# Designing a minibinder for ribosomal protein uS5

The target was uS5, a protein of the small ribosomal subunit, from Chloroflexota.

Target sequence, possibly only part of the protein: MAASRPWPRRLVRGASSSEAQGGIVARRRQSSRGGSSGRDDLDERVVDINRVVTVVKGGRRFGFRVVVVVGDNHGRVGAGVGKARGVPAAIRKAAERARRNIESVVLSGTTIPHEVEGRCGGARVMLKPAAPGAGVIAGGGARAVLEAAGVRDVLTKSLGSANVLNLVRATMDGLRQMRRVADVAKERGVPEVDVMPFWSRGR

The site centered on the target's strand residues E44 to R51 and F64. It also took in loop residues R85, G86, I137 and G139, and helical residues V87, P88, I91 and G140.

Starting binder, 82 residues: DDEEEARREFRRTFRNQMRQIRELIPDYKEEGGDPEAKEELLENMAVMFAFLFRQAEENGFSRRIKRKIKRKRKELLALVNS

Predicted structure:
């Protein structure tokens, strides 16, 4: 066994998602009494803001493209892209699309069940389970997805392109591949204990 | 290492956002400083700076970095009003 440590990491407290929602904390069921819904208990995080330029009749038209990640911190996460003339409107569009793209992902406690590589375009992200207390060791785009999904302990390595949207999508792709330990053990023809991380086998 | 990479990534994001905001200001002034255009510019700037503050907070960066963001916000707002 190689003696190298997992990726270098910063000690990170377990993430509270409340500050990541652009200032407004989602409420569980308040919207049903007030006639609105869809934002209860969901964290929204802006991951990227880019100005975009379109050549139109009469000159240039400026707008913004925004990437937003939403999640309930309990295994549901989605990402979306929005374009609009103004940043606030682009964020709203991105959040709406992220909500429509919400997927349920398989987690193992505060971490992921197994190692996987997610891909999108030129972006590749390796995701590895981590022991409780390790924190989310990830760059900004990947971190946003993992935290919104409810992952509190994970090791990641970004390989290839640093494009933020592709990194977000690659991380989503990795999470989509997650299988329960039992399913992976059956697929590989080995006992579950051989699939499990060492720190979870007797705990 | 990861901490150094996170700081490098943030510096890239910060520089990119500053460049984008600086490009918005001349467009506003070329339109004669229209009040509606000014309101739109200020709203976009506010949200873009809020984005930077959240990035710094999520990475656990020091108060020195947050003060740098505040200083640049003040500089660019002064430029809008000049």
């Amino acid at each position: 066994m190689a003696a190298s440590r997992p990726w270098p990491r910063r000690l990170v407290r377990g993430a509270s998602s409340s500050e990541a929602q652009g200032g407004i904390v989602a409420r569980r069921r308040q919207s049903s009494r007030g006639g609105s819904s869809g934002r209860d208990d969901l964290d929204e995080r802006v991951v990227d803001i880019n100005r975009v330029v379109t050549v139109v009749k009469g000159g240039r038209r400026f707008g913004f493209r925004v990437v937003v990640v939403v999640g309930d911190n309990h295994g549901r996460v989605g990402a979306g892209v929005g374009k609009a003339r103004g940043v606030p409107a682009a964020i709203r569009k991105a959040a709406e699309r992220a909500r429509r793209n919400i997927e349920s992902v398989v987690l193992s406690g505060t971490t992921i069940p197994h190692e996987v590589e997610g891909r999108c375009g030129g972006a590749r992200v390796m995701l590895k389970p981590a022991a409780p207390g390790a924190g989310v060791i990830a760059g900004g785009g990947a971190r946003a997805v993992l935290e919104a999904a409810g992952v509190r302990d994970v090791l990641t390595k970004s390989l290839g392109s640093a494009n933020v949207l592709n990194l977000v999508r690659a991380t989503m792709d990795g999470l989509r591949q997650m299988r329960r330990v039992a399913d992976v053990a059956k697929e590989r023809g080995v006992p579950e204990v051989d699939v499990m991380p060492f720190w979870s086998r007797g705990r | 290492d990861d901490e150094e990479e996170a700081r490098r990534e943030f510096r890239r994001t910060f520089r990119n956002q500053m460049r984008q905001i600086r490009e918005l200001i001349p467009d506003y002034k070329e339109e004669g400083g229209d009040p509606e255009a000014k309101e739109e510019l200020l709203e976009n700037m506010a949200v873009m700076f809020a984005f930077l503050f959240r990035q710094a907070e999520e990475n656990g960066f020091s108060r020195r970095i947050k003060r740098k963001i505040k200083r640049k916000r003040k500089e660019l707002l002064a430029l809008v009003n000049s």

The binder's first helix reached target I137 and G140 and ran alongside I49 to R51. Its second helix faced target V46, V47, I49, F64, R85, V87 and P88. Each candidate was made from the best design so far, called the incumbent, and compared with it. All structures and effects on binding described here came from computation, with no experiment behind them.

## D2F

Binder D2, at the start of helix 1, rested against target I137. Placed in the starting design, D2F left predicted binding about where it was. F2 also lay against I137, and as the binder shifted, its E9 picked up a contact with target G139. An aromatic ring might be expected to suit isoleucine, but this chain end may have been too peripheral to matter. The starting design remained the incumbent.

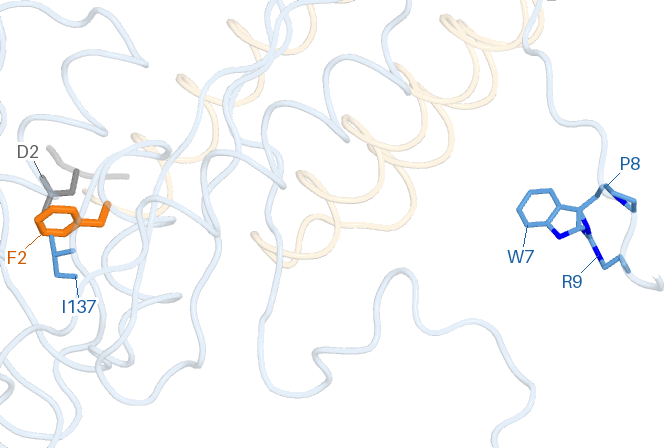
D2F near target W7, P8, R9 and I137, with the old side chain in gray, the new one in orange and target residues in blue. In every panel, a dashed line is a polar contact in that particular model; the discussion ignores those that don't recur across predictions.

## G33R/V47A

Binder G33 lay in a loop with no steady target contact, while binder V47, in helix 2, packed against target V87 and P88. The predicted effect of the pair was that binding became much stronger.

R33 made no lasting contact either. The binder repositioned, and A47 touched V87 but not P88. A smaller side chain may have let helix 2 sit more comfortably against the target, and alanine also favors a helix more than valine does. Neither mutation was tried alone, however, so the gain belonged to the pair. Both were carried forward in the new incumbent.

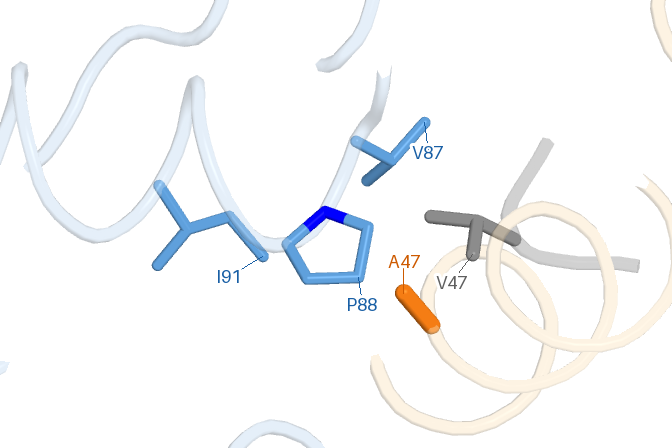
V47A beside target V87, P88 and I91.

## A37P

Binder A37, early in helix 2, had no regular partner on the target. According to the structural model, A37P decreased binding. The proline stayed clear of the target too, but the pose changed. Its rigid backbone and missing amide hydrogen may have disturbed the start of the helix. The mutation was dropped.

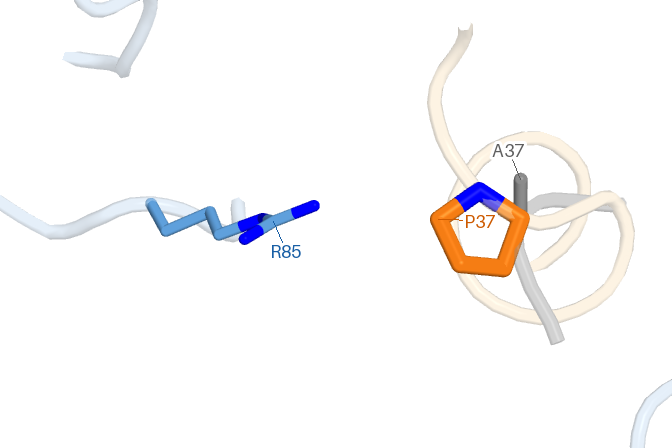
A37P near target R85, with the old binder superimposed on the new pose.

## E39G/A46V

Neither E39 nor A46, both in the binder's second helix, consistently touched the target. In the model, E39G/A46V appeared to impair binding severely. The new residues also stayed off the target, while the binder moved and its N44 gained a contact with target G86. Flexible glycine and β-branched valine are both poorer helix formers than the residues they replaced, so either could have unsettled this helix. The incumbent was retained.

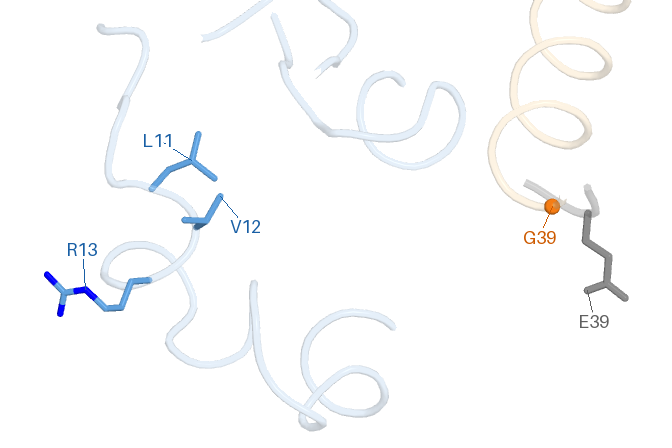
E39G with target L11, V12 and R13.

## L41F

Binder L41, also in helix 2, lacked a steady target contact. Following L41F, the binder was predicted to bind far more weakly. F41 found no partner on the target, although binder D27 came against target F62 in the altered pose. The contacts did not explain the loss; the larger ring may have disrupted the binder's own packing. L41 was kept.

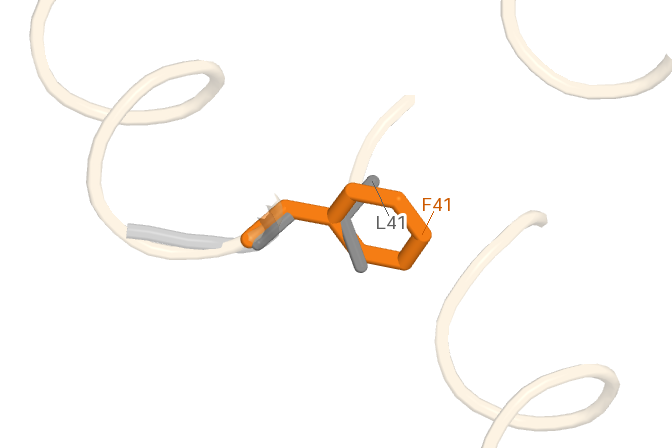
L41F, with the old binder overlaid on the new pose and no target residue close enough to show.

## L41E

The same leucine, without a target partner in the incumbent, was next replaced by glutamate. This shifted predicted binding sharply for the worse. The pose moved again, and E41 did not engage the target. Since both an aromatic and a charged replacement fared badly, leucine's shape and hydrophobicity probably helped hold the binder's helices in place. The incumbent stood.

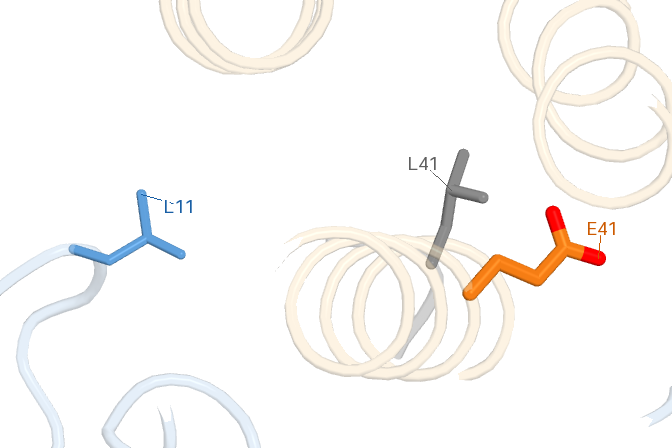
L41E near target L11.

## E40W/Q55F

In the incumbent's second helix, E40 only grazed target R85, and Q55 only grazed target V46. With aromatic residues at both positions, binding was predicted to become much weaker. The complex could not be modeled with confidence, leaving no reliable contacts to interpret. Added bulk may have hindered docking, but this candidate could not separate the two mutations. Neither was kept.

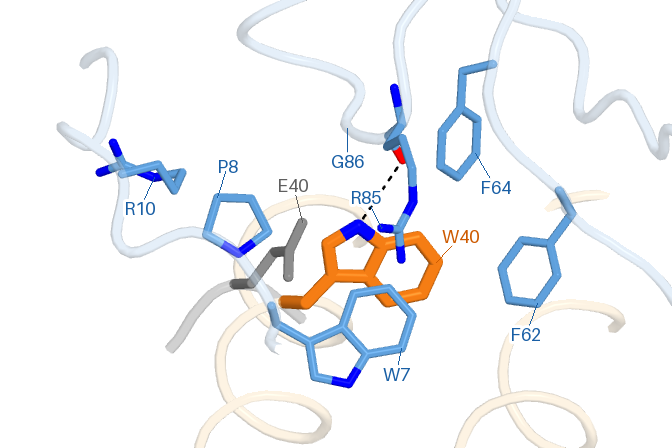
E40W among target W7, P8, F62, F64, R85 and G86.

## Q20D/E36N

Binder Q20, in helix 1, hydrogen-bonded to the backbone of target I49 and R51 and lay against N50. Binder E36, in helix 2, had no steady contact. According to the model, Q20D/E36N reduced binding.

D20 packed against target R51 and formed a salt bridge with it, but the backbone hydrogen bonds were gone; N36 remained off the target. As the pose shifted, binder E23 gained packing with R51 and binder E31 formed a salt bridge with target R85. Binder D27 lost its bridge to R51, and binder M48 lost target I49. The short aspartate may simply have competed for an arginine already served by other acids, though a contribution from E36N could not be excluded. The pair was discarded.

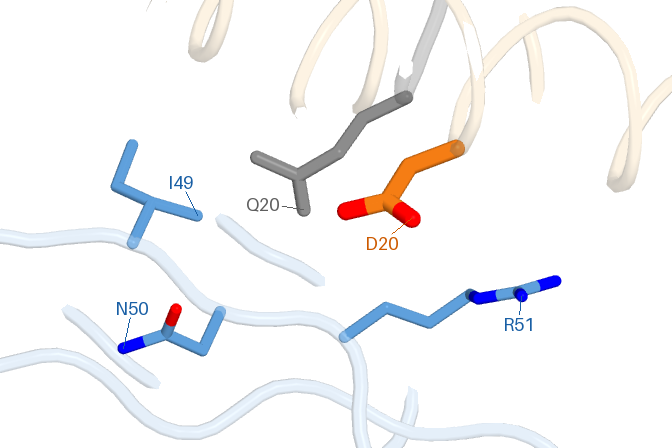
Q20D beside target I49, N50 and R51.

## N44L

Binder N44, in helix 2, nestled against target F64 and V87 and hydrogen-bonded to the V87 backbone. When modeled, N44L appeared to weaken binding greatly, and no dependable docking arrangement emerged. Leucine is close to asparagine in size and might suit those hydrophobic neighbors, but its side chain cannot form hydrogen bonds. The backbone bond therefore looked like an anchor, and N44 stayed.

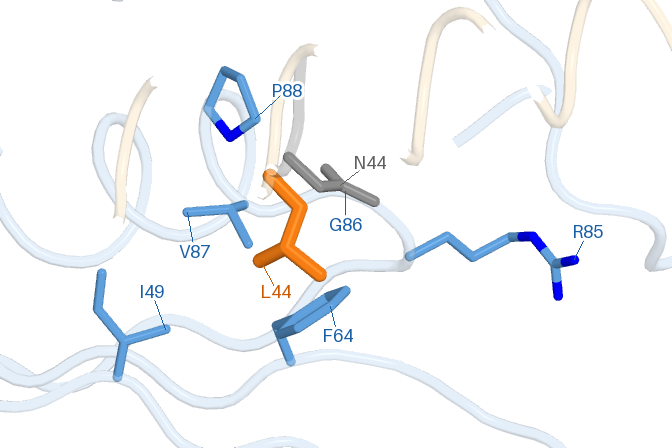
N44L near target F64, G86, V87 and P88, with the variant placed on the earlier design's pose.

## A47G

Binder A47 sat against target V87. Following A47G, predicted binding was much weaker. The binder shifted, and G47 only brushed target I49 and V87. Removing the methyl group probably cost both hydrophobic contact and helix stability, suggesting a limit to how small this residue could usefully be. Alanine was retained.

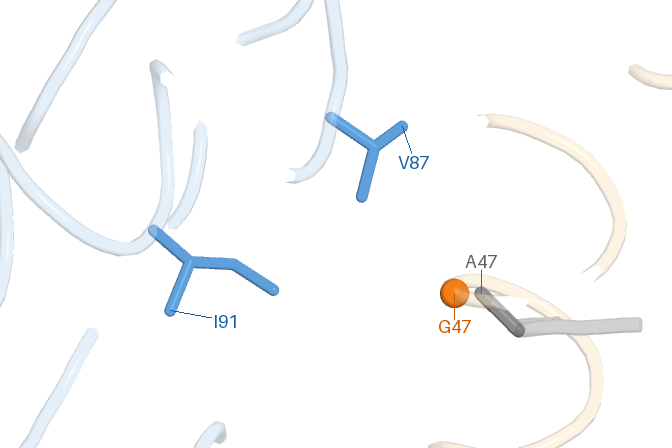
A47G next to target V87 and I91.

## K38V/E43H

In helix 2, binder K38 had no regular target contact and binder E43 lightly touched target P88. Introduced into the incumbent, K38V/E43H moved predicted binding in a strongly unfavorable direction.

V38 stayed off the target, and H43 was just as marginal against P88. In the shifted complex, binder D27 gained target F62 while binder M48 lost target V87. That lost hydrophobic contact, or a less stable helix, might account for the result, but neither mutation could be singled out. The incumbent was unchanged.

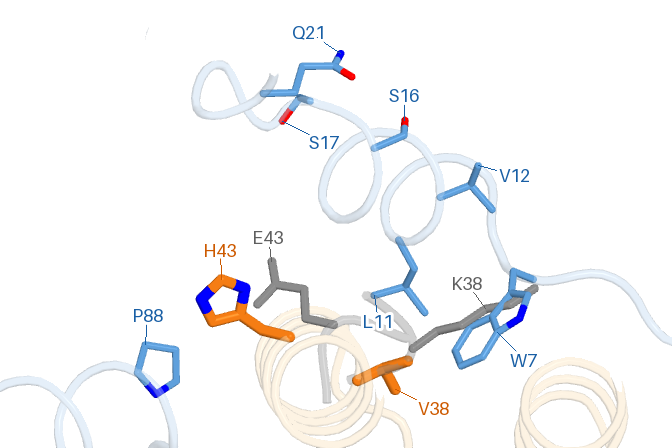
K38V/E43H with nearby target residues, including W7, L11, V12 and P88.

## E40W

Binder E40, with its slight contact to target R85, was now mutated alone. The predicted effect of E40W was that binding became far weaker.

W40 nevertheless packed against target W7, P8, F62, F64 and R85, and hydrogen-bonded to the R85 backbone. The binder moved, bringing its Q20 against target R51 and its L24 and D27 against target F62. At the same time, L24 lost target F64, D27 lost its salt bridge to R51, and binder M48 lost target V87. The tryptophan seemed to have gained its contacts at the expense of the existing interface, and it was not carried forward.

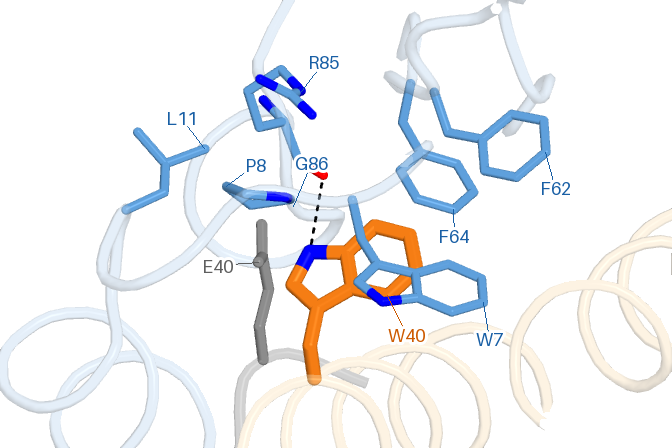
E40W surrounded by target W7, P8, F62, F64 and R85.

## N44F

Binder N44, which touched target F64 and V87 and bonded to the V87 backbone, was changed to phenylalanine. According to the model, this greatly decreased binding, and the binder's placement became uncertain. Like leucine, the ring could not supply the hydrogen bond, and it may also have crowded the site. The incumbent kept N44.

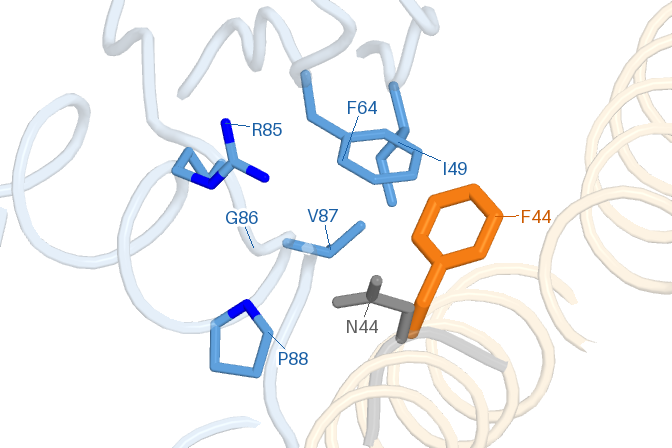
N44F near target F64, G86, V87 and P88, with the variant superimposed on the earlier design's pose.

## E40W/N44H

This candidate replaced both binder E40, at the fringe of target R85, and binder N44, with its packing on target F64 and V87 and its backbone hydrogen bond. The modeled pair appeared to impair binding heavily and gave no trustworthy pose. Histidine can form hydrogen bonds, though with a different geometry from asparagine. Because E40W had already fared badly alone, the result said little about histidine itself. Both mutations were dropped.

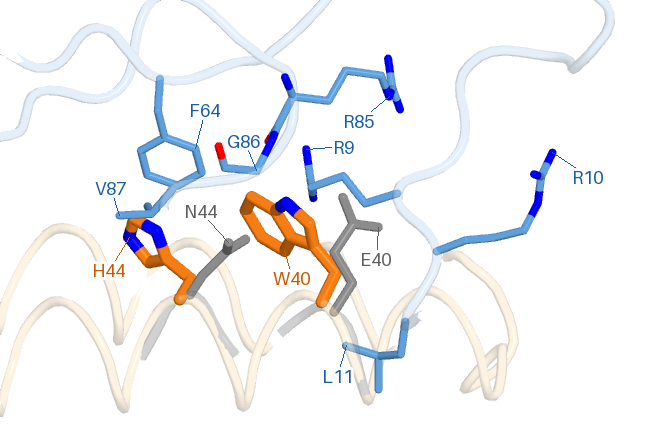
E40W/N44H near target F64, R85, G86 and V87.

## Q20I

Binder Q20 lay against target N50 and hydrogen-bonded to the backbone of I49 and R51. Following Q20I, the binder was predicted to bind more strongly.

I20 gave up those hydrogen bonds and packed against N50 and R51. The pose adjusted, and binder M48 lost contact with target F64. Isoleucine probably suited the nonpolar stretch of the arginine side chain, leaving its charged tip to binder E23 and D27. Aspartate had also touched R51 from this position, but brought a competing charge and little nonpolar surface. Q20I was carried into the new incumbent.

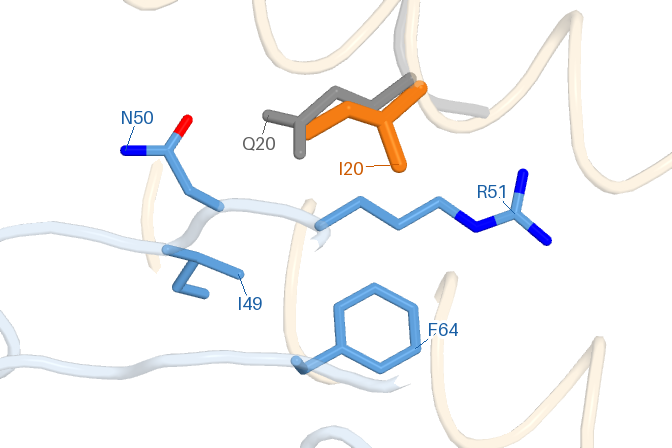
Q20I beside target I49, N50, R51 and F64.

## The resulting design

The best design overall carried Q20I/G33R/V47A. Its interface was modeled with confidence, and its predicted binding was far better than that of the starting design.

Final sequence: DDEEEARREFRRTFRNQMRIIRELIPDYKEEGRDPEAKEELLENMAAMFAFLFRQAEENGFSRRIKRKIKRKRKELLALVNS

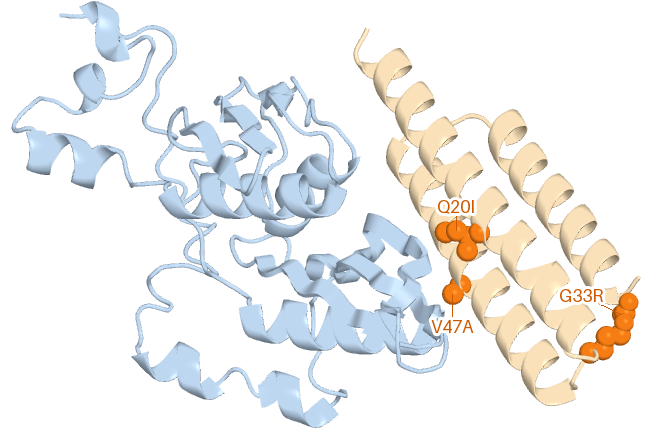
The whole final complex, with the target in pale blue, the binder in pale orange and the side chains that differ from the start as orange spheres.

## What the target wanted from a binder

On binder helix 2, the predictions favored asparagine at 44, able to pack against target F64 and V87 while bonding to the V87 backbone. They favored a small side chain at 47, where alanine outperformed glycine, although its advantage over valine was seen only together with G33R. Hydrophobic M48 and F51 covered target V87 and the V46 to I49 strand, and binder E58 paired with target R45; these three positions were never varied.

On helix 1, the predictions favored nonpolar isoleucine at 20, against target N50 and R51. The other contacts there were mostly untested. Acidic E23 and D27 bridged to target R51, L24 packed against R51 and F64, and N16, Q17 and E9 hydrogen-bonded to target N50, the I49 backbone and the G140 backbone, respectively. Position 2, beside target I137, accepted aspartate and phenylalanine about equally.

The predictions argued against leucine or phenylalanine at binder position 44, tryptophan at 40, and phenylalanine or glutamate in place of L41. Candidates that put proline, glycine or valine into helix 2 also fared worse, even when the mutated residues did not touch the target. Overall, the models favored an undisturbed, closely seated second helix over extra contacts that displaced it.